# Editing an antibody Fv against a bacterial HEPN domain-containing protein

The target is a bacterial HEPN domain-containing protein: MPDIDAARLFLTAGQRDLQALGNMLDAQAFPLEIFGFHAQQAVEKCLKSRLALAGREIPRSHNIRHLIVLLEEAGITADNLWDLVSLTAFAVQFRYESFEALDDDLDRPALFARIQGLVASCEGLLGE

The starting Fv, numbered sequentially along each chain: VH: QVQLQQPGAELVKPGASVKLSCKASGYTFTEFNMHWVKQRPGRGLEWIGRIIPAVGAAAYNEKFKSKATLQVDKPSSTAYMQLSSLTSEDSAVYYCAREDVDYSSLFAYWGQGTTLTVSS VL: QAVVTQESALTTSPGETVTLTCRSSTGAVTRGNSPNWVQEKPDHLFTGLIGGTSNRNPGVPARFSGSLIGDKAALTITGGQTEDEAIYFCALIYNGRIVFGGGTKLTVL

Backbone model:
């Protein structure tokens, strides 16, 4: 049975994380680990919202791959979500940890826009 | 199944550098963070640092900031730690260990360790 | 620098319950320190047992449990077995830094 109340709770939490991301685009003002944490949280919550709408049990998991597999087992197309699985690495809060020298940049505007689209998709499902 | 494969031993001379490897298999390398740990003979563990493979960013124990450099090679799913300006105090067993986020586990899976001997 | 202190050695018998503790020099251990427990068996065989105070890693026997007792983190082995003879390390997080305890040698006679 769909759990609309749980789906709205998760979506609301994901919207808060998205709002935080929009305020953290400046890499000099906000550490990578904080931006990454909120990005992971926003995605996790959107996927849990989708699982709640599908009437599935919501695992106590931060593993994005695990959540995508559960969506597929529920018959929900998730082909476009697999690029997000590496965000799982940010699920642990690194508060106060200082990270040095990056080999690869995290494209914050692009990731923010990607997650904004995911949140909008979840909003559409609940608003209709 | 998760496996972290490390060479068993390295013998190096004082003043040299060495690059220790940790090849990961059984999971998608960029999904979980990797730690490096030093064990001196007898007992005792020291945390050296942590690397985020997806972006190559590392955080270090201050004691090791001038000694260790953490890196990854994503195509080969291999984490590396370079140790510089080696002395006898660097003789130890060095482990890589992977996190598991769902259990808040910092050291869920361990390599077998590389025994580094610094000897003239 | 924070110091993490464990019993240096404990002895137990098969079937008995034993509790190992992990104390912080900075004050009470909390869930915010994310206590982790690691087992070392002969030939440098390391296994992660407990994360985040009480979360048992996959494949870890149910006789191992983690908790906070008073101001300390604790690892309890309920009904210990001879194969539980090992060195047990705790690790605590302080502002993103990780500090290991000195390890407890558990002997099972």
């Amino acid at each position: 049975m769909p759990d609309i109340d749980a789906a709205r709770l998760f979506l609301t939490a994901g919207q808060r994380d998205l709002q935080a991301l929009g305020n953290m685009l400046d890499a000099q003002a906000f550490p990578l680990e904080i931006f990454g944490f909120h990005a992971q949280q926003a995605v996790e919550k959107c996927l849990k919202s989708r699982l709640a709408l599908a009437g599935r049990e919501i695992p106590r998991s931060h593993n994005i791959r695990h959540l995508i597999v559960l969506l597929e087992e529920a018959g929900i197309t998730a082909d476009n979500l697999w690029d997000l699985v590496s965000l799982t690495a940010f699920a642990v809060q690194f508060r106060y940890e200082s990270f040095e020298a990056l080999d690869d940049d995290l494209d914050r505007p692009a990731l923010f826009a990607r997650i904004q689209g995911l949140v909008a998709s979840c909003e559409g499902l609940l608003g209709e | 199944q998760v496996q972290l494969q490390q060479p068993g031993a390295e013998l190096v001379k004082p003043g040299a550098s060495v690059k220790l490897s940790c090849k990961a298999s059984g999971y998608t390398f960029t999904e979980f963070n990797m730690h490096w740990v030093k064990q001196r003979p007898g007992r005792g563990l020291e945390w050296i640092g942590r690397i985020i493979p997806a972006v190559g960013a590392a955080a270090y124990n201050e004691k090791f900031k001038s000694k260790a450099t953490l890196q990854v090679d994503k195509p080969s799913s291999t984490a590396y730690m370079q140790l510089s300006s080696l002395t006898s105090e660097d003789s130890a067993v060095y482990y890589c260990a992977r996190e598991d986020v769902d259990y808040s586990s910092l050291f869920a899976y361990w390599g077998q360790g590389t025994t580094l001997t610094v000897s003239s | 620098q924070a110091v993490v202190t464990q019993e240096s050695a404990l002895t137990t018998s098969p079937g008995e319950t034993v509790t190992l503790t992990c104390r912080s020099s900075t004050g009470a251990v909390t869930r915010g320190n994310s206590p982790n427990w690691v087992q070392e068996k002969p030939d440098h065989l390391f296994t992660g047992l407990i994360g985040g105070t009480s979360n048992r890693n996959p494949g870890v026997p149910a006789r191992f449990s983690g908790s906070l007792i008073g101001d300390k983190a604790a690892l309890t082995i309920t009904g210990g077995q001879t194969e539980d003879e090992a060195i047990y390390f705790c690790a605590l997080i302080y502002n993103g830094r990780i500090v290991f305890g000195g390890g407890t040698k558990l002997t099972v006679l």

All structures and binding effects here are computational predictions, not experimental measurements.

## Heavy-chain p.Thr28Glu/p.Ala57Tyr/p.Ala59Asn

For the heavy-chain p.Thr28Glu/p.Ala57Tyr/p.Ala59Asn mutant, we'd expect binding on par with the starting design, our initial reference. In CDR-H1, position 28 loses its hydrogen bond to target Arg65. In CDR-H2, both alanines give up packing on target Phe99: Tyr57 instead meets target Leu32, Glu33 and Leu102, while Asn59 finds no lasting partner. The Fv shifts, apparently trading contacts evenly, and the edits are not kept.

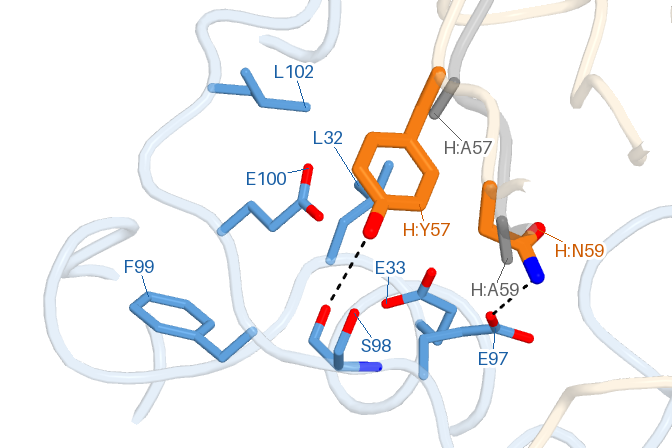
Heavy-chain p.Ala57Tyr/p.Ala59Asn, with old side chains gray, new ones orange, and target residues, including Leu32, Glu33 and Phe99, blue. Dashes in these pictures mark polar contacts in a single prediction; the text counts only contacts that most of the models share.

## Heavy-chain p.Gly56Glu/p.Ala58Pro/p.Val101Trp

Modeling suggests that, upon heavy-chain p.Gly56Glu/p.Ala58Pro/p.Val101Trp, the Fv loses much of its affinity. No reliable binding geometry emerges, so any explanation rests on the reference. There, heavy-chain Ala58 forms a backbone hydrogen bond with target Glu100, and CDR-H3 Val101 nestles against target His62, Ala91 and Val92. Proline may disturb the backbone pairing, and tryptophan may be too large.

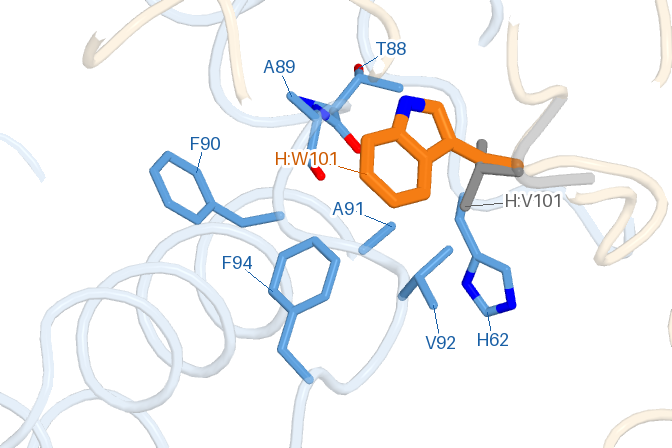
Heavy-chain p.Val101Trp overlaid on the reference pose, near target His62, Ala91 and Val92.

## Heavy-chain p.Phe32Asn/p.Arg50Asn

Predicted binding after heavy-chain p.Phe32Asn/p.Arg50Asn is far worse than the reference's, and the mutant cannot be placed reliably. Phe32 only grazes the target, but CDR-H2 Arg50 lies against target Phe94 and forms a salt bridge with target Glu97. Short, neutral asparagine probably replaces neither interaction, though removing the ring at 32 could also unsettle CDR-H1.

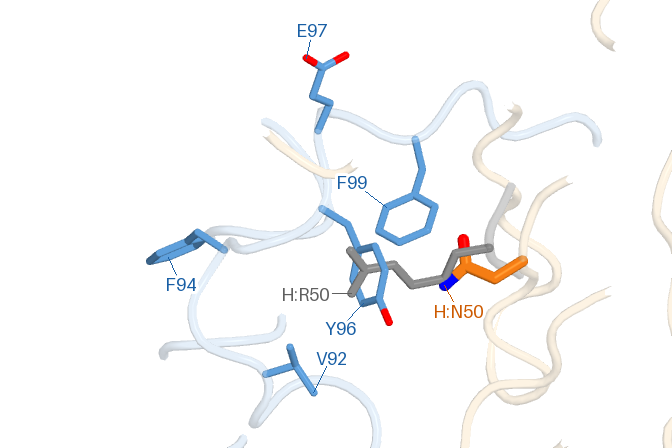
Heavy-chain p.Arg50Asn with target Phe94, Tyr96 and Glu97.

## Heavy-chain p.Val55Arg/p.Gly56Tyr/p.Ala58Ile

With heavy-chain p.Val55Arg/p.Gly56Tyr/p.Ala58Ile in place, predicted binding falls sharply, leaving the new contacts uncertain. In the reference, Val55 touches target Leu32, and Gly56 skims target residues 101 to 103. All three edits enlarge CDR-H2, so crowding is plausible, as is a cost for putting charge beside a leucine.

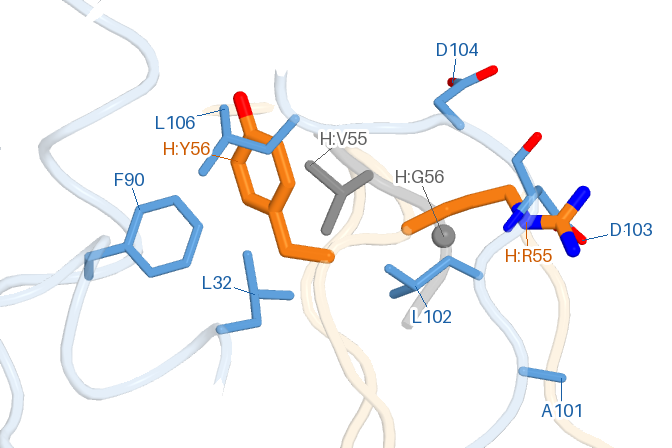
Heavy-chain p.Val55Arg/p.Gly56Tyr overlaid on the reference pose, near target Leu32, Leu102 and Asp103.

## Heavy-chain p.Arg50Val/p.Gly56Trp/p.Asp102Phe

For the heavy-chain p.Arg50Val/p.Gly56Trp/p.Asp102Phe mutant, binding is predicted to deteriorate greatly, with no dependable pose. In the reference, CDR-H3 Asp102 hydrogen-bonds to target Ser61 and the backbone of target His62, which a phenylalanine side chain cannot do. The charge of Arg50 and the flexibility of Gly56 also disappear, so no single edit can be blamed.

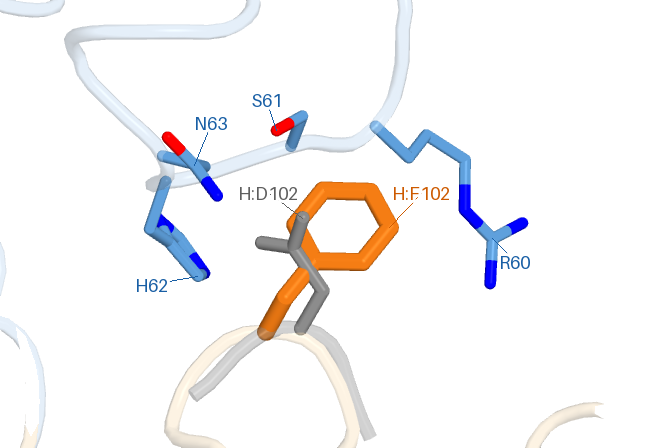
Heavy-chain p.Asp102Phe overlaid on the reference pose, near target Ser61 and His62.

## Heavy-chain p.Glu31Asn/p.Val55Asn/p.Gly56Arg

Against the target, the heavy-chain p.Glu31Asn/p.Val55Asn/p.Gly56Arg mutant is predicted to perform far worse than the reference. Its placement is unresolved. The original Glu31 forms a salt bridge with target Arg65, rests on target Val85 and shares a backbone hydrogen bond with target Ala89. Asparagine removes the charge there and adds polarity at 55, beside target Leu32. Either change could hurt, as could replacing the glycine.

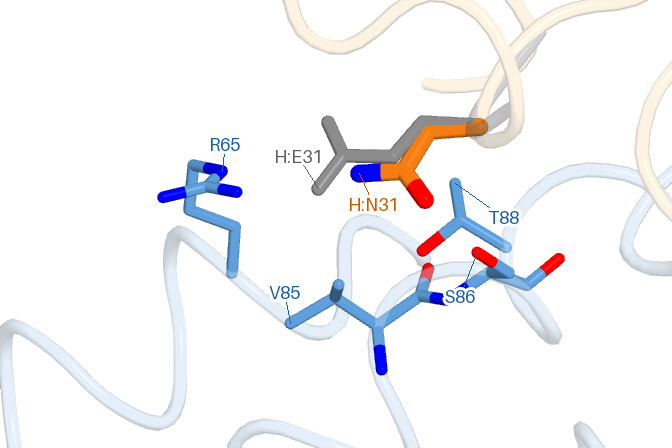
Heavy-chain p.Glu31Asn overlaid on the reference pose, near target Arg65 and Val85.

## Heavy-chain p.Ile52Gly/p.Val55Ile/p.Ala57Leu

For the heavy-chain p.Ile52Gly/p.Val55Ile/p.Ala57Leu mutant, we'd expect much weaker binding than the reference's. Ile52 normally sits against target Phe90 and Phe99, and glycine would leave those rings less covered. Extra hydrophobic bulk at 55 and 57 apparently fails to compensate, although there is no trustworthy pose to inspect.

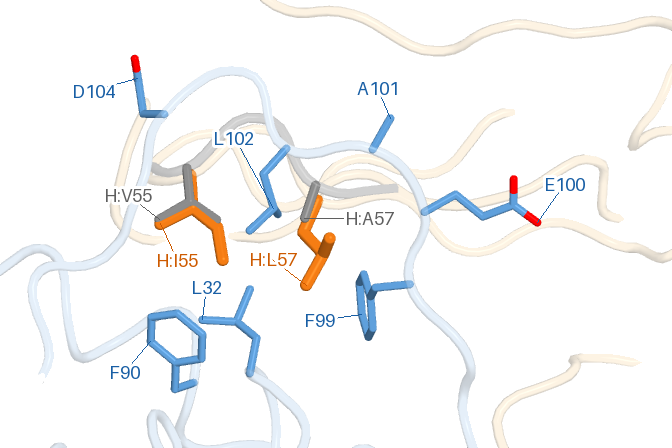
Heavy-chain p.Val55Ile/p.Ala57Leu overlaid on the reference pose, near target Leu32, Phe90 and Phe99.

## Heavy-chain p.Thr30Ile/p.Val101Ile

Modeling suggests that heavy-chain p.Thr30Ile/p.Val101Ile costs the Fv a great deal of affinity, along with a well-defined pose. Isoleucine lacks the hydroxyl of Thr30, which hydrogen-bonds to target Ser86 in the reference. At 101, even one extra carbon may crowd target His62 and Val92. Modest changes in size are not necessarily harmless.

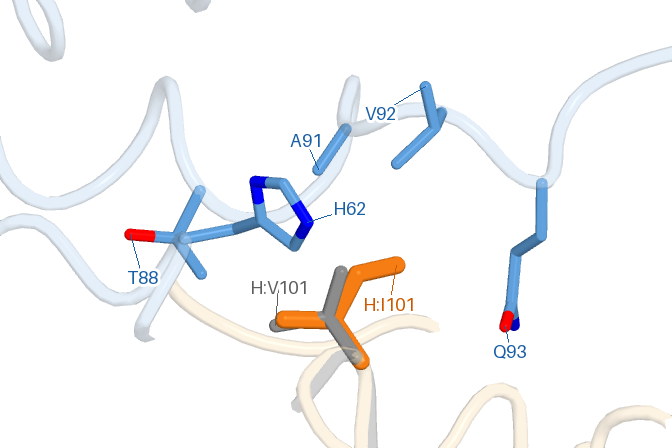
Heavy-chain p.Val101Ile with target His62, Thr88 and Val92.

## Heavy-chain p.Thr28Glu/p.Val55Leu/p.Glu99Leu

Computed binding after heavy-chain p.Thr28Glu/p.Val55Leu/p.Glu99Leu is far worse than the reference's, with no convincing placement. The first mutant tolerates Glu28, so suspicion falls on replacing Val55, beside target Leu32, or CDR-H3 Glu99, which merely brushes target Val92. These contacts do not explain so large a drop.

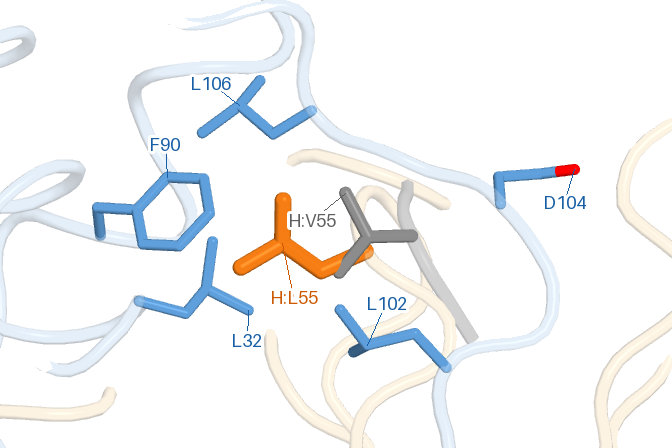
Heavy-chain p.Val55Leu overlaid on the reference pose, near target Leu32 and Leu106.

## Heavy-chain p.Glu31Gln/p.Ala57Trp and light-chain p.Asn95Asp

With heavy-chain p.Glu31Gln/p.Ala57Trp and light-chain p.Asn95Asp in place, predicted binding falls steeply, and the geometry is uncertain. Glutamine cannot keep the salt bridge to target Arg65, while aspartate brings charge to a CDR-L3 contact with target Tyr96. Tryptophan might fit poorly beside target Phe99, but the earlier tolerance of heavy-chain Tyr57 argues against blaming bulk alone.

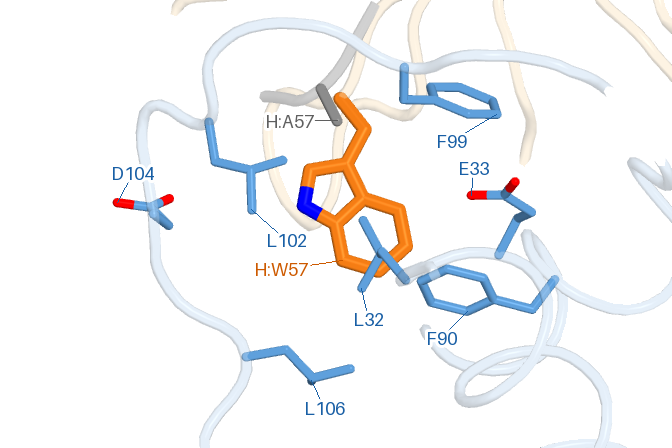
Heavy-chain p.Ala57Trp overlaid on the reference pose, near target Leu32, Glu33 and Phe99.

## Heavy-chain p.Ile52Phe/p.Ala54Phe

For the heavy-chain p.Ile52Phe/p.Ala54Phe mutant, binding is predicted to improve greatly over the reference, still the starting design. Phe52 keeps isoleucine's contacts with target Phe90 and Phe99 and adds target Ala89. Where Ala54 hardly reaches target Ser86, Phe54 lies across target Ser86, Leu87, Phe90 and Leu106. Together, the rings probably bury this largely hydrophobic patch more fully.

Nearby, heavy-chain Asn33 and Arg50 switch to hydrogen bonds with target Gln93, the arginine giving up its salt bridge, and heavy-chain His35 meets target Tyr96. This mutant becomes the reference.

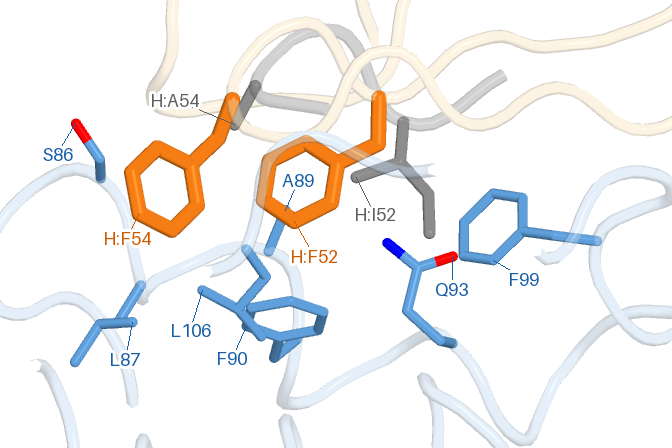
Heavy-chain p.Ile52Phe/p.Ala54Phe with target Leu87, Phe90, Phe99 and Leu106.

## Heavy-chain p.Val101Thr and light-chain p.Gly96Met/p.Arg97Gly

The mutant combining heavy-chain p.Val101Thr with light-chain p.Gly96Met/p.Arg97Gly is predicted to perform far worse than the new reference. Thr101 keeps target Val92 but exchanges target His62 and Thr88 for Gln93. In CDR-L3, removing Arg97 eliminates a salt bridge to target Glu97, and Met96 makes no stable contact. The pose shifts and several neighbouring contacts vanish, suggesting that the valine, the arginine or both help seat the Fv.

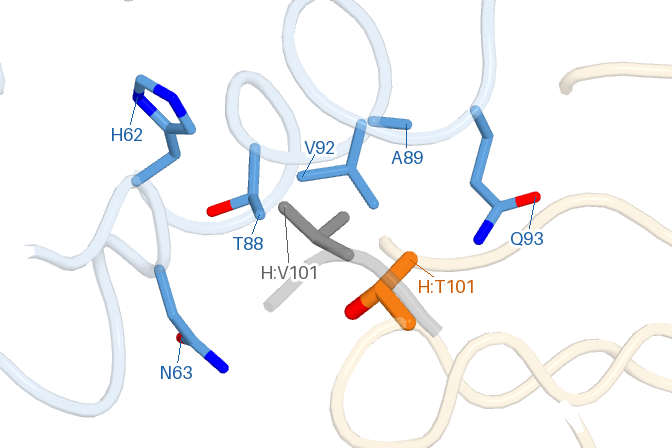
Heavy-chain p.Val101Thr with target His62, Thr88, Val92 and Gln93.

## Heavy-chain p.Phe52Asn and light-chain p.Gly96Tyr

For heavy-chain p.Phe52Asn with light-chain p.Gly96Tyr, we'd expect much weaker binding than the reference's. Asn52 loses target Phe99 and scarcely reaches target Ala89 and Phe90, and the hydrogen bonds to target Gln93 disappear. Light-chain Tyr96 gains packing against target Phe94, Tyr96 and Glu97, where glycine offers little. Those gains apparently cannot replace hydrophobic coverage at heavy-chain 52, though the tyrosine may carry its own cost.

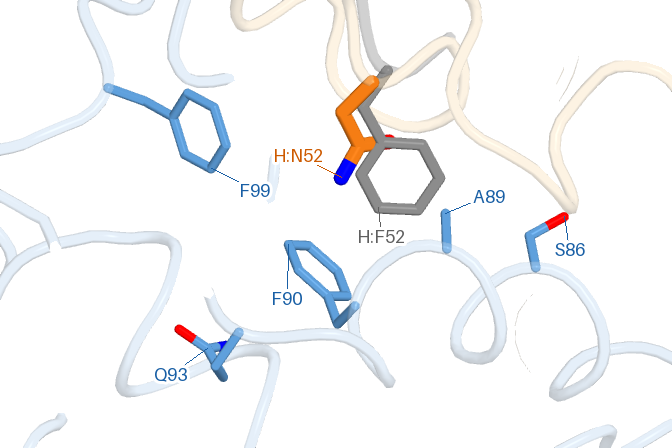
Heavy-chain p.Phe52Asn with target Ala89, Phe90 and Phe99.

## Heavy-chain p.Ser104Gly and light-chain p.Arg31Thr/p.Ser34Tyr

Modeling suggests that, upon heavy-chain p.Ser104Gly and light-chain p.Arg31Thr/p.Ser34Tyr, the Fv gains affinity. In CDR-L1, Tyr34 rests against target Arg95, whereas serine has no steady partner; neither residue at 31 has one. Target Arg95 loses its hydrogen bond to heavy-chain Ser104 but gains one to the backbone of heavy-chain Val101, and light-chain Ile93 meets target Tyr96. Aromatic rings suit arginine's flat, charged end, making Tyr34 a plausible but unproven contributor. All three edits enter the reference.

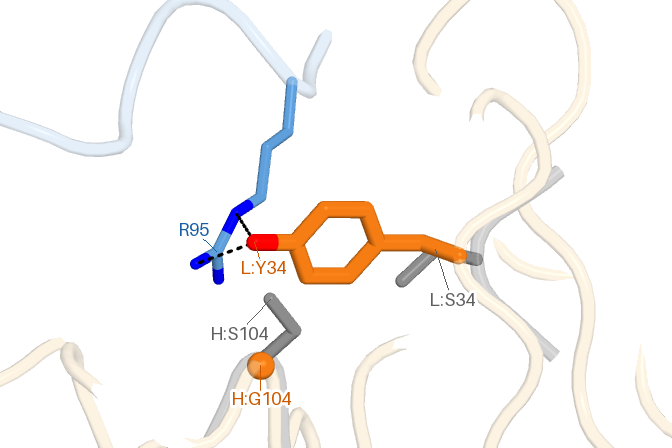
Heavy-chain p.Ser104Gly and light-chain p.Ser34Tyr with target Arg95.

## Heavy-chain p.Asp100Glu/p.Tyr103Arg/p.Gly104Ser

Predicted binding after heavy-chain p.Asp100Glu/p.Tyr103Arg/p.Gly104Ser is better than the reference's. Restoring Ser104 recovers its hydrogen bond to target Arg95, while the backbone bond from heavy-chain Val101 goes. Elsewhere in CDR-H3, Asp100 only skims target Arg95, and Glu100, Tyr103 and Arg103 have no persistent target contact. This exchange does not clearly explain the gain. The edits are carried forward.

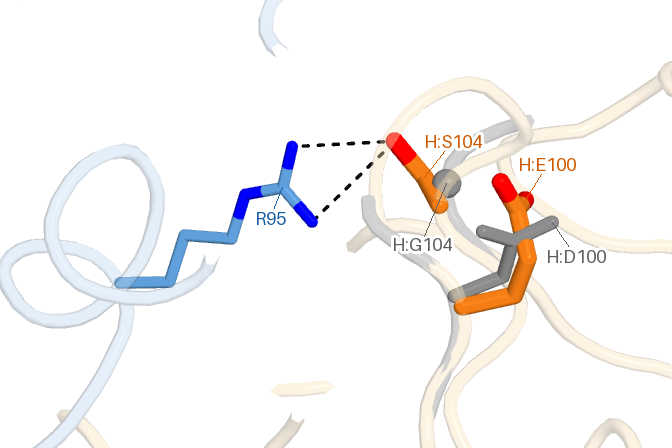
Heavy-chain p.Asp100Glu/p.Gly104Ser with target Arg95.

## What this target wants from a binder

The best design carries heavy-chain p.Ile52Phe/p.Ala54Phe/p.Asp100Glu/p.Tyr103Arg and light-chain p.Arg31Thr/p.Ser34Tyr. Its interface is modelled with confidence, and its predicted binding is far better than the starting design's.

Its sequence is: VH: QVQLQQPGAELVKPGASVKLSCKASGYTFTEFNMHWVKQRPGRGLEWIGRIFPFVGAAAYNEKFKSKATLQVDKPSSTAYMQLSSLTSEDSAVYYCAREEVDRSSLFAYWGQGTTLTVSS VL: QAVVTQESALTTSPGETVTLTCRSSTGAVTTGNYPNWVQEKPDHLFTGLIGGTSNRNPGVPARFSGSLIGDKAALTITGGQTEDEAIYFCALIYNGRIVFGGGTKLTVL

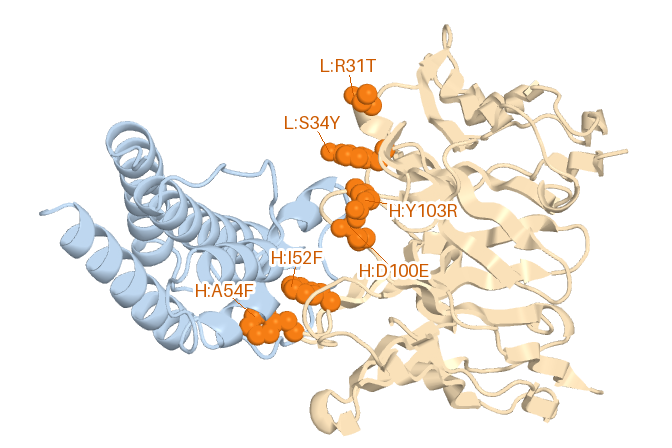
The final complex, with the target pale blue, the Fv pale orange and side chains that differ from the start as orange spheres.

Most clearly, the predictions favor aromatic side chains at heavy-chain 52 and 54 together, covering target Leu87, Phe90, Phe99 and Leu106. Around target Arg95, they favor a combination that includes a ring at light-chain 34 and a small hydrogen-bonding residue at heavy-chain 104.

They also favor keeping the surrounding polar partners: heavy-chain Thr30 for target Ser86, acidic heavy-chain Glu31 for target Arg65, heavy-chain Asn33 and Arg50 for target Gln93, heavy-chain Asp102 for target Ser61 and His62, and basic light-chain Arg97 for target Glu97. Compact hydrophobic valines suit heavy-chain 55 and 101, as glycine suits 56.

The predictions discourage tiny or polar residues at heavy-chain 52, neutralizing heavy-chain Glu31, shortening heavy-chain Arg50, and replacing heavy-chain Val55, Gly56, Ala58 or Val101. Because every mutant combines edits, each of these single-position preferences remains an inference.